Researcher: The target is ribose-5-phosphate isomerase from the Patescibacteria group: MRIYMASDHAGFELKRVLAEFLRAQGNEVVDLGPEVLNSGDDYPDYMMPLAQRVVGEGGSFGIAIGGSGEGEAMAANRIQGARAAEYYGGALEVVKISREHNNANILSLGARFVDETQAKEAAALFIATPFSGEERHVRRIAKLDQ

The starting design is a 74-residue minibinder: GDERRRELNRQAAENVIEQIRRARERAEKGPPPEESEEIFAALIRLLKRRGVSPEQIEELERELRAYAEAIERR

Structure prediction before any mutation:
């Protein structure tokens, strides 16, 4: 699976750990940066290019990692065709639903709210879960892009 | 319906089986991934709660055991 990843300074270390985990499963992880920690960076500079890459390549996924994940999801969702879903560390079923119902193509994680184990569980489940393809979901999703 | 839900469950289970299998193949050739066994166990428990067939649960558990054995032998 092709997986694009990006973070800001707050998600930098969790991104590295998660990328190693996903590569160990045989995924093709493309880290869009930053390559080095920069405590002064701004998340839209990484999240919007991430969303553009995911939308531009059918069958790929994105994983965005910041402090809370909220701003990261908002930034990604400004790109038409991006469907970023947030996971906060609660029931993993919400990750499954985001795929099955909403055809989410970007998972957003907050390093202040999920630990490494939770991030790995969410990412693995997100990638494993197919979109249902049901008419009602396709129709509703299409309205997002109008 | 119920048929589509069963199909989605089957596909998700197949995808997790492949994740475990690929992780094992990688672990035999390089540094072991940390905590992957715990992660896969959690996914299997979720799939079981979601009604994945007993046959696929058995395959998932077998693949996880094989993964754990490969890590231990390193």
């Amino acid at each position: 699976m092709r997986i694009y990843m990006a973070s800001d300074h707050a998600g930098f270390e969790l991104k590295r750990v998660l990328a190693e985990f996903l590569r160990a499963q045989g995924n093709e992880v493309v880290d869009l940066g930053p390559e080095v920690l920069n405590s002064g960076d701004d998340y839209p500079d990484y999240m919007m290019p991430l969303a553009q890459r995911v939308v531009g390549e059918g069958g790929s996924f994105g994983i965005a990692i910041g402090g809370s994940g909220e701003g990261e999801a908002m930034a990604a969702n400004r790109i038409q065709g991006a469907r970023a879903a947030e996971y906060y560390g609660g029931a993993l079923e919400v990750v499954k639903i985001s795929r099955e119902h909403n055809n989410a193509n970007i998972l957003s994680l907050g390093a202040r709210f999920v630990d490494e184990t939770q991030a790995k569980e969410a990412a693995a489940l997100f990638i494993a879960t197919p979109f249902s393809g049901e008419e009602r979901h396709v129709r509703r999703i299409a309205k997002l892009d109008q | 319906g119920d048929e589509r839900r069963r199909e989605l469950n089957r596909q998700a289970a197949e995808n997790v089986i492949e994740q475990i299998r690929r992780a094992r193949e990688r672990a035999e050739k390089g540094p072991p991934p940390e905590e992957s066994e715990e992660i896969f166990a959690a996914l299997i428990r979720l799939l079981k709660r979601r009604g994945v067939s007993p046959e696929q649960i058995e395959e998932l558990e077998r693949e996880l055991r094989a993964y754990a054995e490969a890590i231990e032998r390193r």

How does it sit?

Modeller: Every structure and outcome here is computed, and none has experimental confirmation. The binder's first helix lays L8, Q11 and N15 along the target's A128 to S132 stretch, then passes target Q25 and A24. On its second helix, I39 rests against target F21, T117, K120 and E121, L43 against E121 and A124, and L46 against L92, K96 and L125.

Researcher: Would the L43->K + L46->E candidate outcompete the starting design?

Modeller: No, it is predicted to lose heavily, with no reliable docked arrangement. Both leucines lie against the target, L46 beside its L92 and L125. Charged replacements are probably costly to shield from water there, though their effects can't be separated.

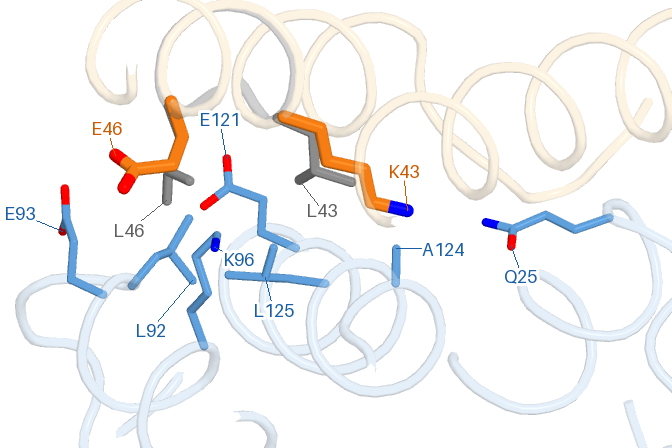
L43->K + L46->E laid onto the earlier pose near target L92, E121, A124 and L125, with old side chains gray, new ones orange and target residues blue. The close-ups each come from a single predicted structure, whose polar contacts are dashed; the text follows the consensus of the predictions, so the two can differ.

Researcher: Is R26->F + R73->A likely to gain or lose affinity?

Modeller: It is predicted to gain, and becomes the incumbent. Near the end of the first helix, F26 keeps the arginine's contact with target A24 and adds target R23. Binder E34 gains a backbone hydrogen bond to target K120, and binder R50 a salt bridge to target E93. Position 73, on the third helix, has no lasting contact either way. Removing a positive charge near target R23 may help, but neither change is tested alone.

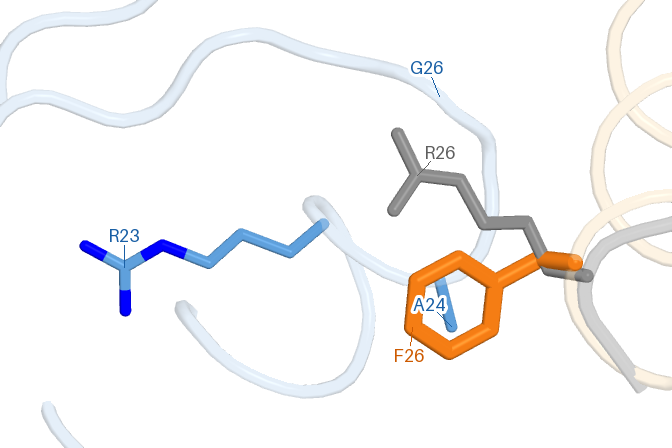
R26->F beside target R23, A24 and G26.

Researcher: Does A23->R + E34->F favour or disfavour binding?

Modeller: It strongly disfavours predicted binding, leaving no dependable pose. Binder A23 only grazes target A24 and Q25, and an arginine may not fit there. The loop change also replaces the residue bonded to target K120, so either could be responsible.

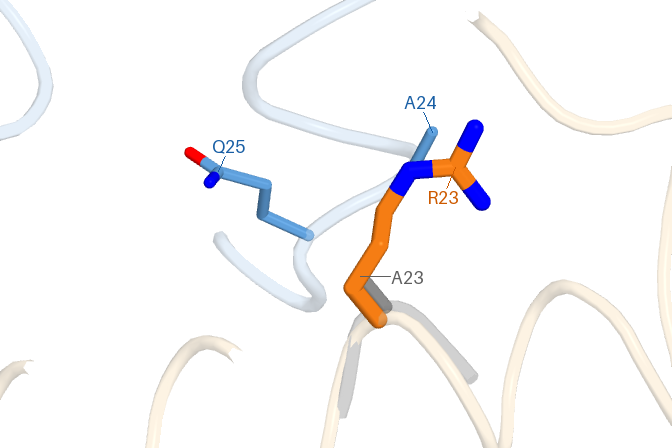
A23->R beside target A24 and Q25.

Researcher: Should I expect L46->F + R50->Q to leave binding intact, or alter it?

Modeller: Expect it to alter for the better, so this is the new incumbent. F46 keeps the leucine's contacts with target L92, K96 and L125 and also reaches E93. Q50 gives up the salt bridge to E93 and leans on K96, while binder N9 loses a hydrogen bond to that lysine. A flat, nonpolar ring plausibly suits this patch of leucines and long side-chain stems, but the gain belongs to the pair.

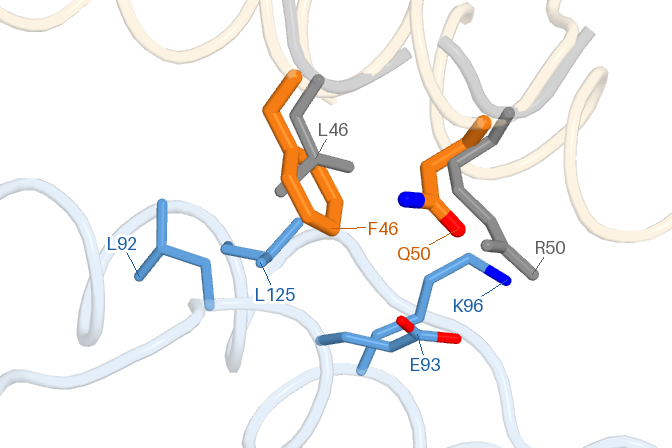
L46->F + R50->Q among target L92, E93, K96 and L125.

Researcher: What's the likely effect of E35->D + L43->K?

Modeller: A large predicted loss in binding. In the loop, D35 trades a hydrogen bond to target T117 for a salt bridge to K120. K43 leaves the leucine's partners, target E121 and L125, and rests on A124. Binder L8, Q19 and I39 also lose contacts. Lysine at 43 is common to this and the earlier heavy loss, which suggests the site tolerates charge poorly.

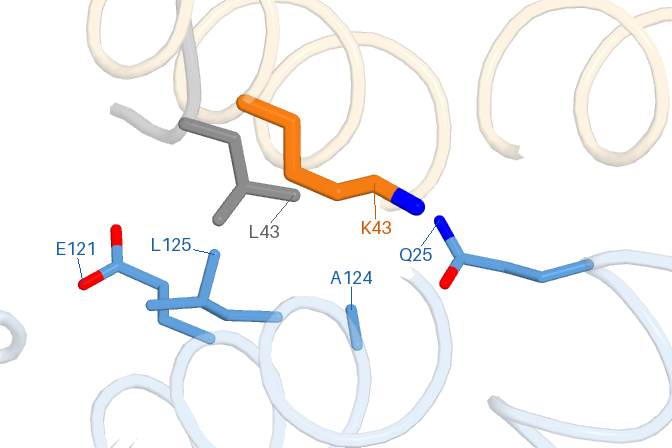
L43->K near target Q25, E121, A124 and L125.

Researcher: Would L43->I + F46->Y outcompete the incumbent?

Modeller: No, the prediction has it losing. I43 merely brushes target E121, A124 and L125, perhaps because isoleucine branches closer to the backbone than leucine. Y46 stays on target L92, K96 and L125 and hydrogen bonds to E93. That bond doesn't rescue the pair, and either change may carry the cost.

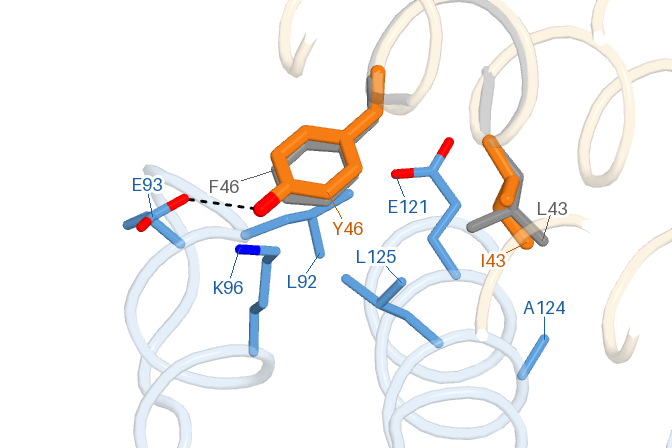
L43->I + F46->Y with target L92, E93, K96, E121, A124 and L125.

Researcher: Would A42->R + Q50->M gain or lose affinity?

Modeller: Probably neither; predicted affinity holds, and the incumbent stays. On the second helix, R42 adds a salt bridge to the alanine's partner, target E121, and reaches T117. M50 touches target E93 as well as K96, and binder N9 regains its bond to K96. The additions bring no net benefit, possibly because water competes well for such polar partners.

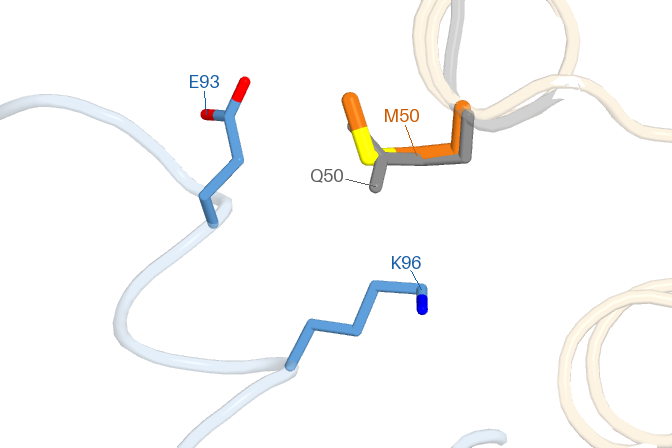
Q50->M beside target E93 and K96.

Researcher: How does E34->Y + F46->W bear on binding?

Modeller: It disfavours binding in the model. Y34 loses the loop's backbone bond to target K120. W46 touches the same target residues as phenylalanine, and binder N9 bonds to K96, but binder L43 comes off target L125 and Q50 off K96. The larger ring may displace its neighbours, although the loop change could also matter.

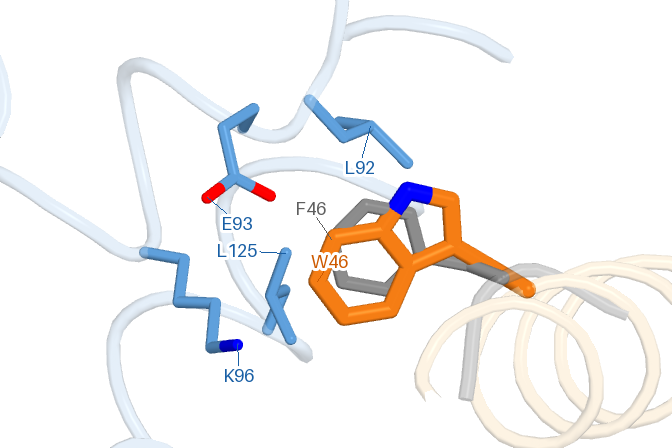
F46->W among target L92, E93, K96 and L125.

Researcher: Should I expect F40->Y + F46->V to leave binding intact?

Modeller: No, expect it to weaken. Y40, on the second helix, keeps its contact with target Q25, adds a hydrogen bond to it and reaches target F21. V46 retains target L92 and E93 but loses K96 and L125, and binder L8 and Q11 shed contacts too. Valine seems too short to span the patch, making it the likelier cause.

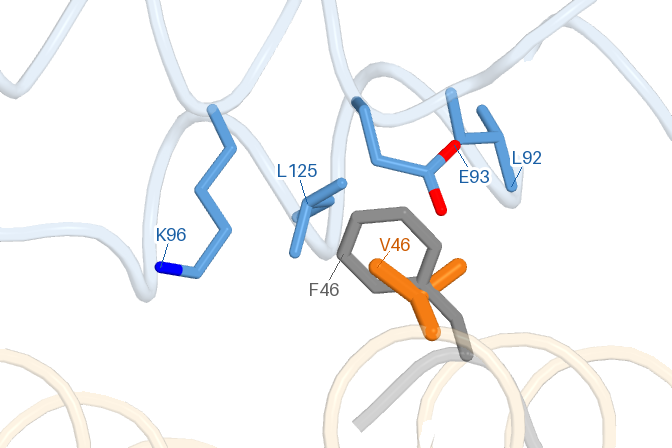
F46->V with target L92, E93, K96 and L125.

Researcher: What would V16->K + F40->L do?

Modeller: It is predicted to cause a large loss, with no trustworthy pose. V16, on the first helix, scarcely meets target A128, while F40 lies on target Q25. A long, charged lysine might disturb the interface or the binder's own packing, but the contacts don't settle the cause.

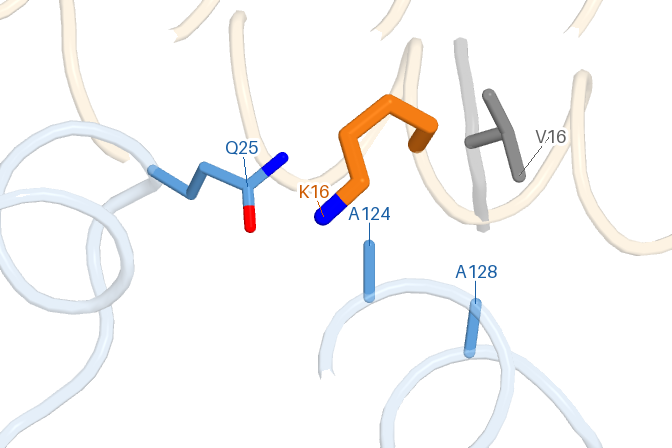
V16->K near target Q25, A124 and A128.

Researcher: Would A12->H + F40->V beat the incumbent?

Modeller: Plausibly not; they look evenly matched in the prediction. Where alanine only skims target A128 and P130, H12 rests on both and hydrogen bonds to T129. Binder R5 gains a salt bridge to target E100, but L8 and Q19 lose contacts, and V40 hardly reaches target Q25. Gains and losses may cancel. A smaller residue at 40 is tolerated here, which casts more suspicion on K16 in the previous candidate.

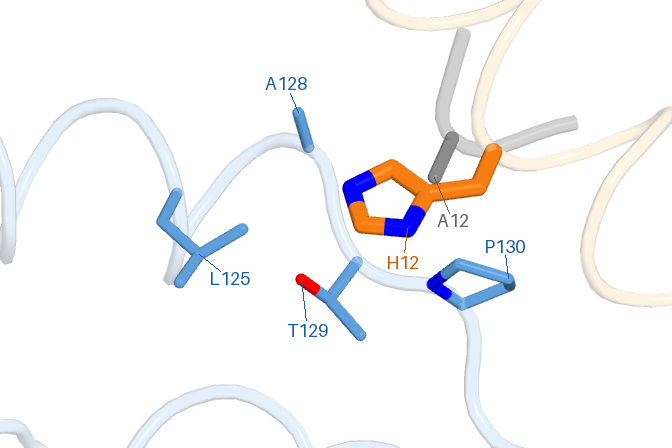
A12->H near target L125, A128, T129 and P130.

Researcher: Is F26->L + E34->K likely to gain or lose affinity?

Modeller: Likely neither, as modelled. L26 sits on target A24 just as phenylalanine does. K34 loses the backbone bond to target K120 and makes only glancing contact with it. Neither the ring nor that bond appears essential.

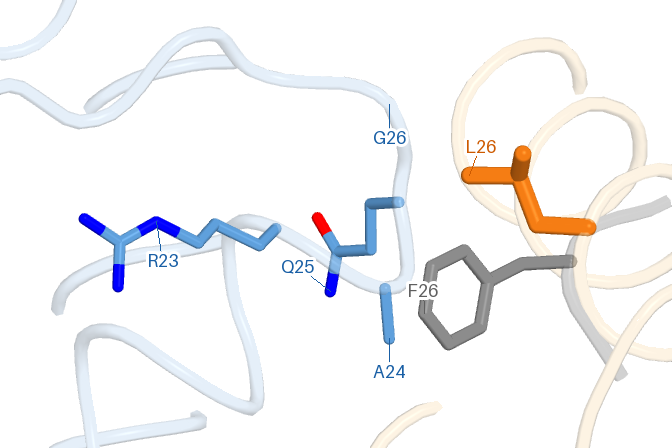
F26->L beside target R23, A24, Q25 and G26.

Researcher: Does R4->G + F40->Y favour or disfavour binding?

Modeller: It is predicted to do neither. Glycine removes binder R4's hydrogen bond to the target's S132 backbone and its salt bridge to E134. Y40 again touches target F21 and bonds to Q25, while binder L43 slips off target L125. Either these effects offset each other or each matters little. Tolerance of Y40 here supports V46 as the cause of that earlier loss.

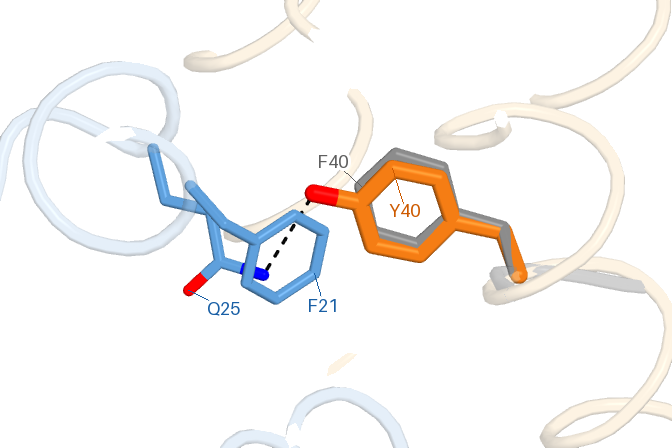
F40->Y beside target F21 and Q25.

Researcher: Should I expect F26->I + S36->G to alter binding?

Modeller: No, expect it to stay intact. I26 keeps target A24 and adds Q25. Position 36, at the start of the second helix, has only a faint contact with target F21 as either serine or glycine. Binder E35 gains a salt bridge to target K120, without any clear benefit.

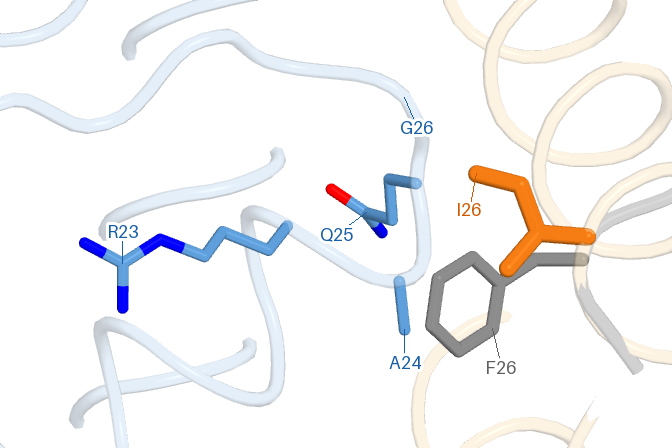
F26->I beside target R23, A24, Q25 and G26.

Researcher: What's the likely effect of Q11->E + L43->E?

Modeller: A large loss in predicted binding, and the pose becomes uncertain. In the incumbent, Q11 lies on target P130, and L43 on target E121 and L125. Glutamate at 43 would put like charges together and remove nonpolar cover from L125. That fits the lysine results, though E11 may contribute.

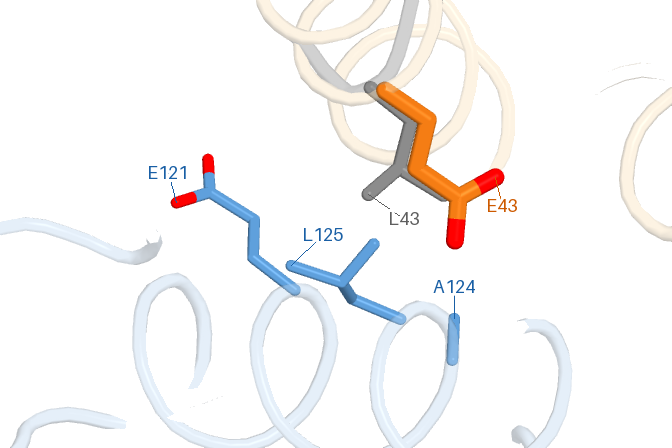
L43->E laid onto the earlier pose near target E121, A124 and L125.

Researcher: Would F26->D + Q50->D outcompete the incumbent?

Modeller: Plausibly not; they are predicted to be about level. D26 still touches target A24. D50 keeps glutamine's contact with target K96 and adds a salt bridge, while binder L8 loses target E100. Both positions seem permissive, since even aspartate serves.

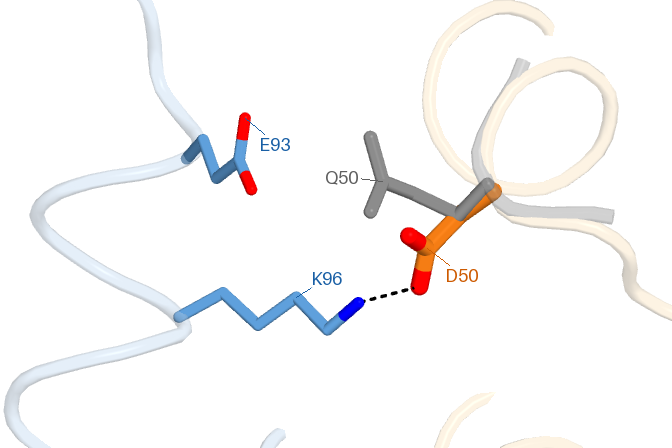
Q50->D beside target E93 and K96.

Researcher: Which design comes out best overall?

Modeller: The incumbent carrying R26->F + R73->A + L46->F + R50->Q. It is predicted to bind far better than the start, with a confidently modelled interface.

Its sequence is: GDERRRELNRQAAENVIEQIRRAREFAEKGPPPEESEEIFAALIRFLKRQGVSPEQIEELERELRAYAEAIEAR

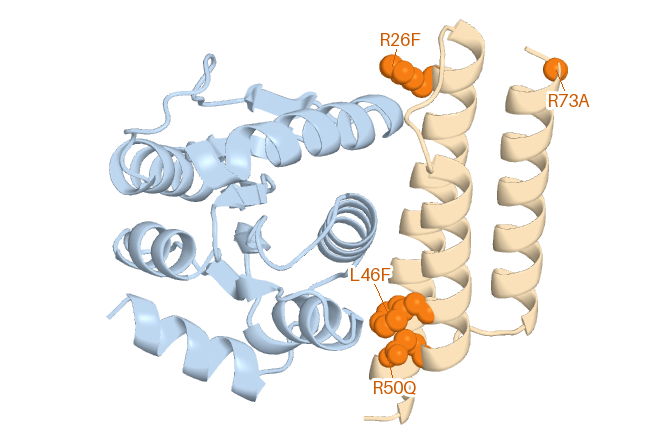
The whole final complex, with the target pale blue, the binder pale orange and side chains that differ from the start shown as orange spheres.

Researcher: What does this target want from a binder?

Modeller: The predictions favour nonpolar side chains of the right shape on the binder's second helix: leucine at 43 against target E121 and L125, and phenylalanine at 46 across target L92, E93, K96 and L125. Every candidate replacing either one in that design fares worse, although always alongside another change. Binder I39, N15 and L8 provide further contacts around target F21, A128 and P130, but they are never varied, so their preferences are unknown.

Other positions look flexible. Binder 26 accepts phenylalanine, leucine, isoleucine or aspartate, 50 accepts glutamine, methionine or aspartate, and 40 accepts phenylalanine, tyrosine or valine in the pairings tried. Added salt bridges and hydrogen bonds are no dependable route to better predicted binding.

Above all, the predictions argue against charge at binder 43. They also disfavour charge, a short side chain or a larger ring at 46 and, less certainly, long charged residues at 16 and 23.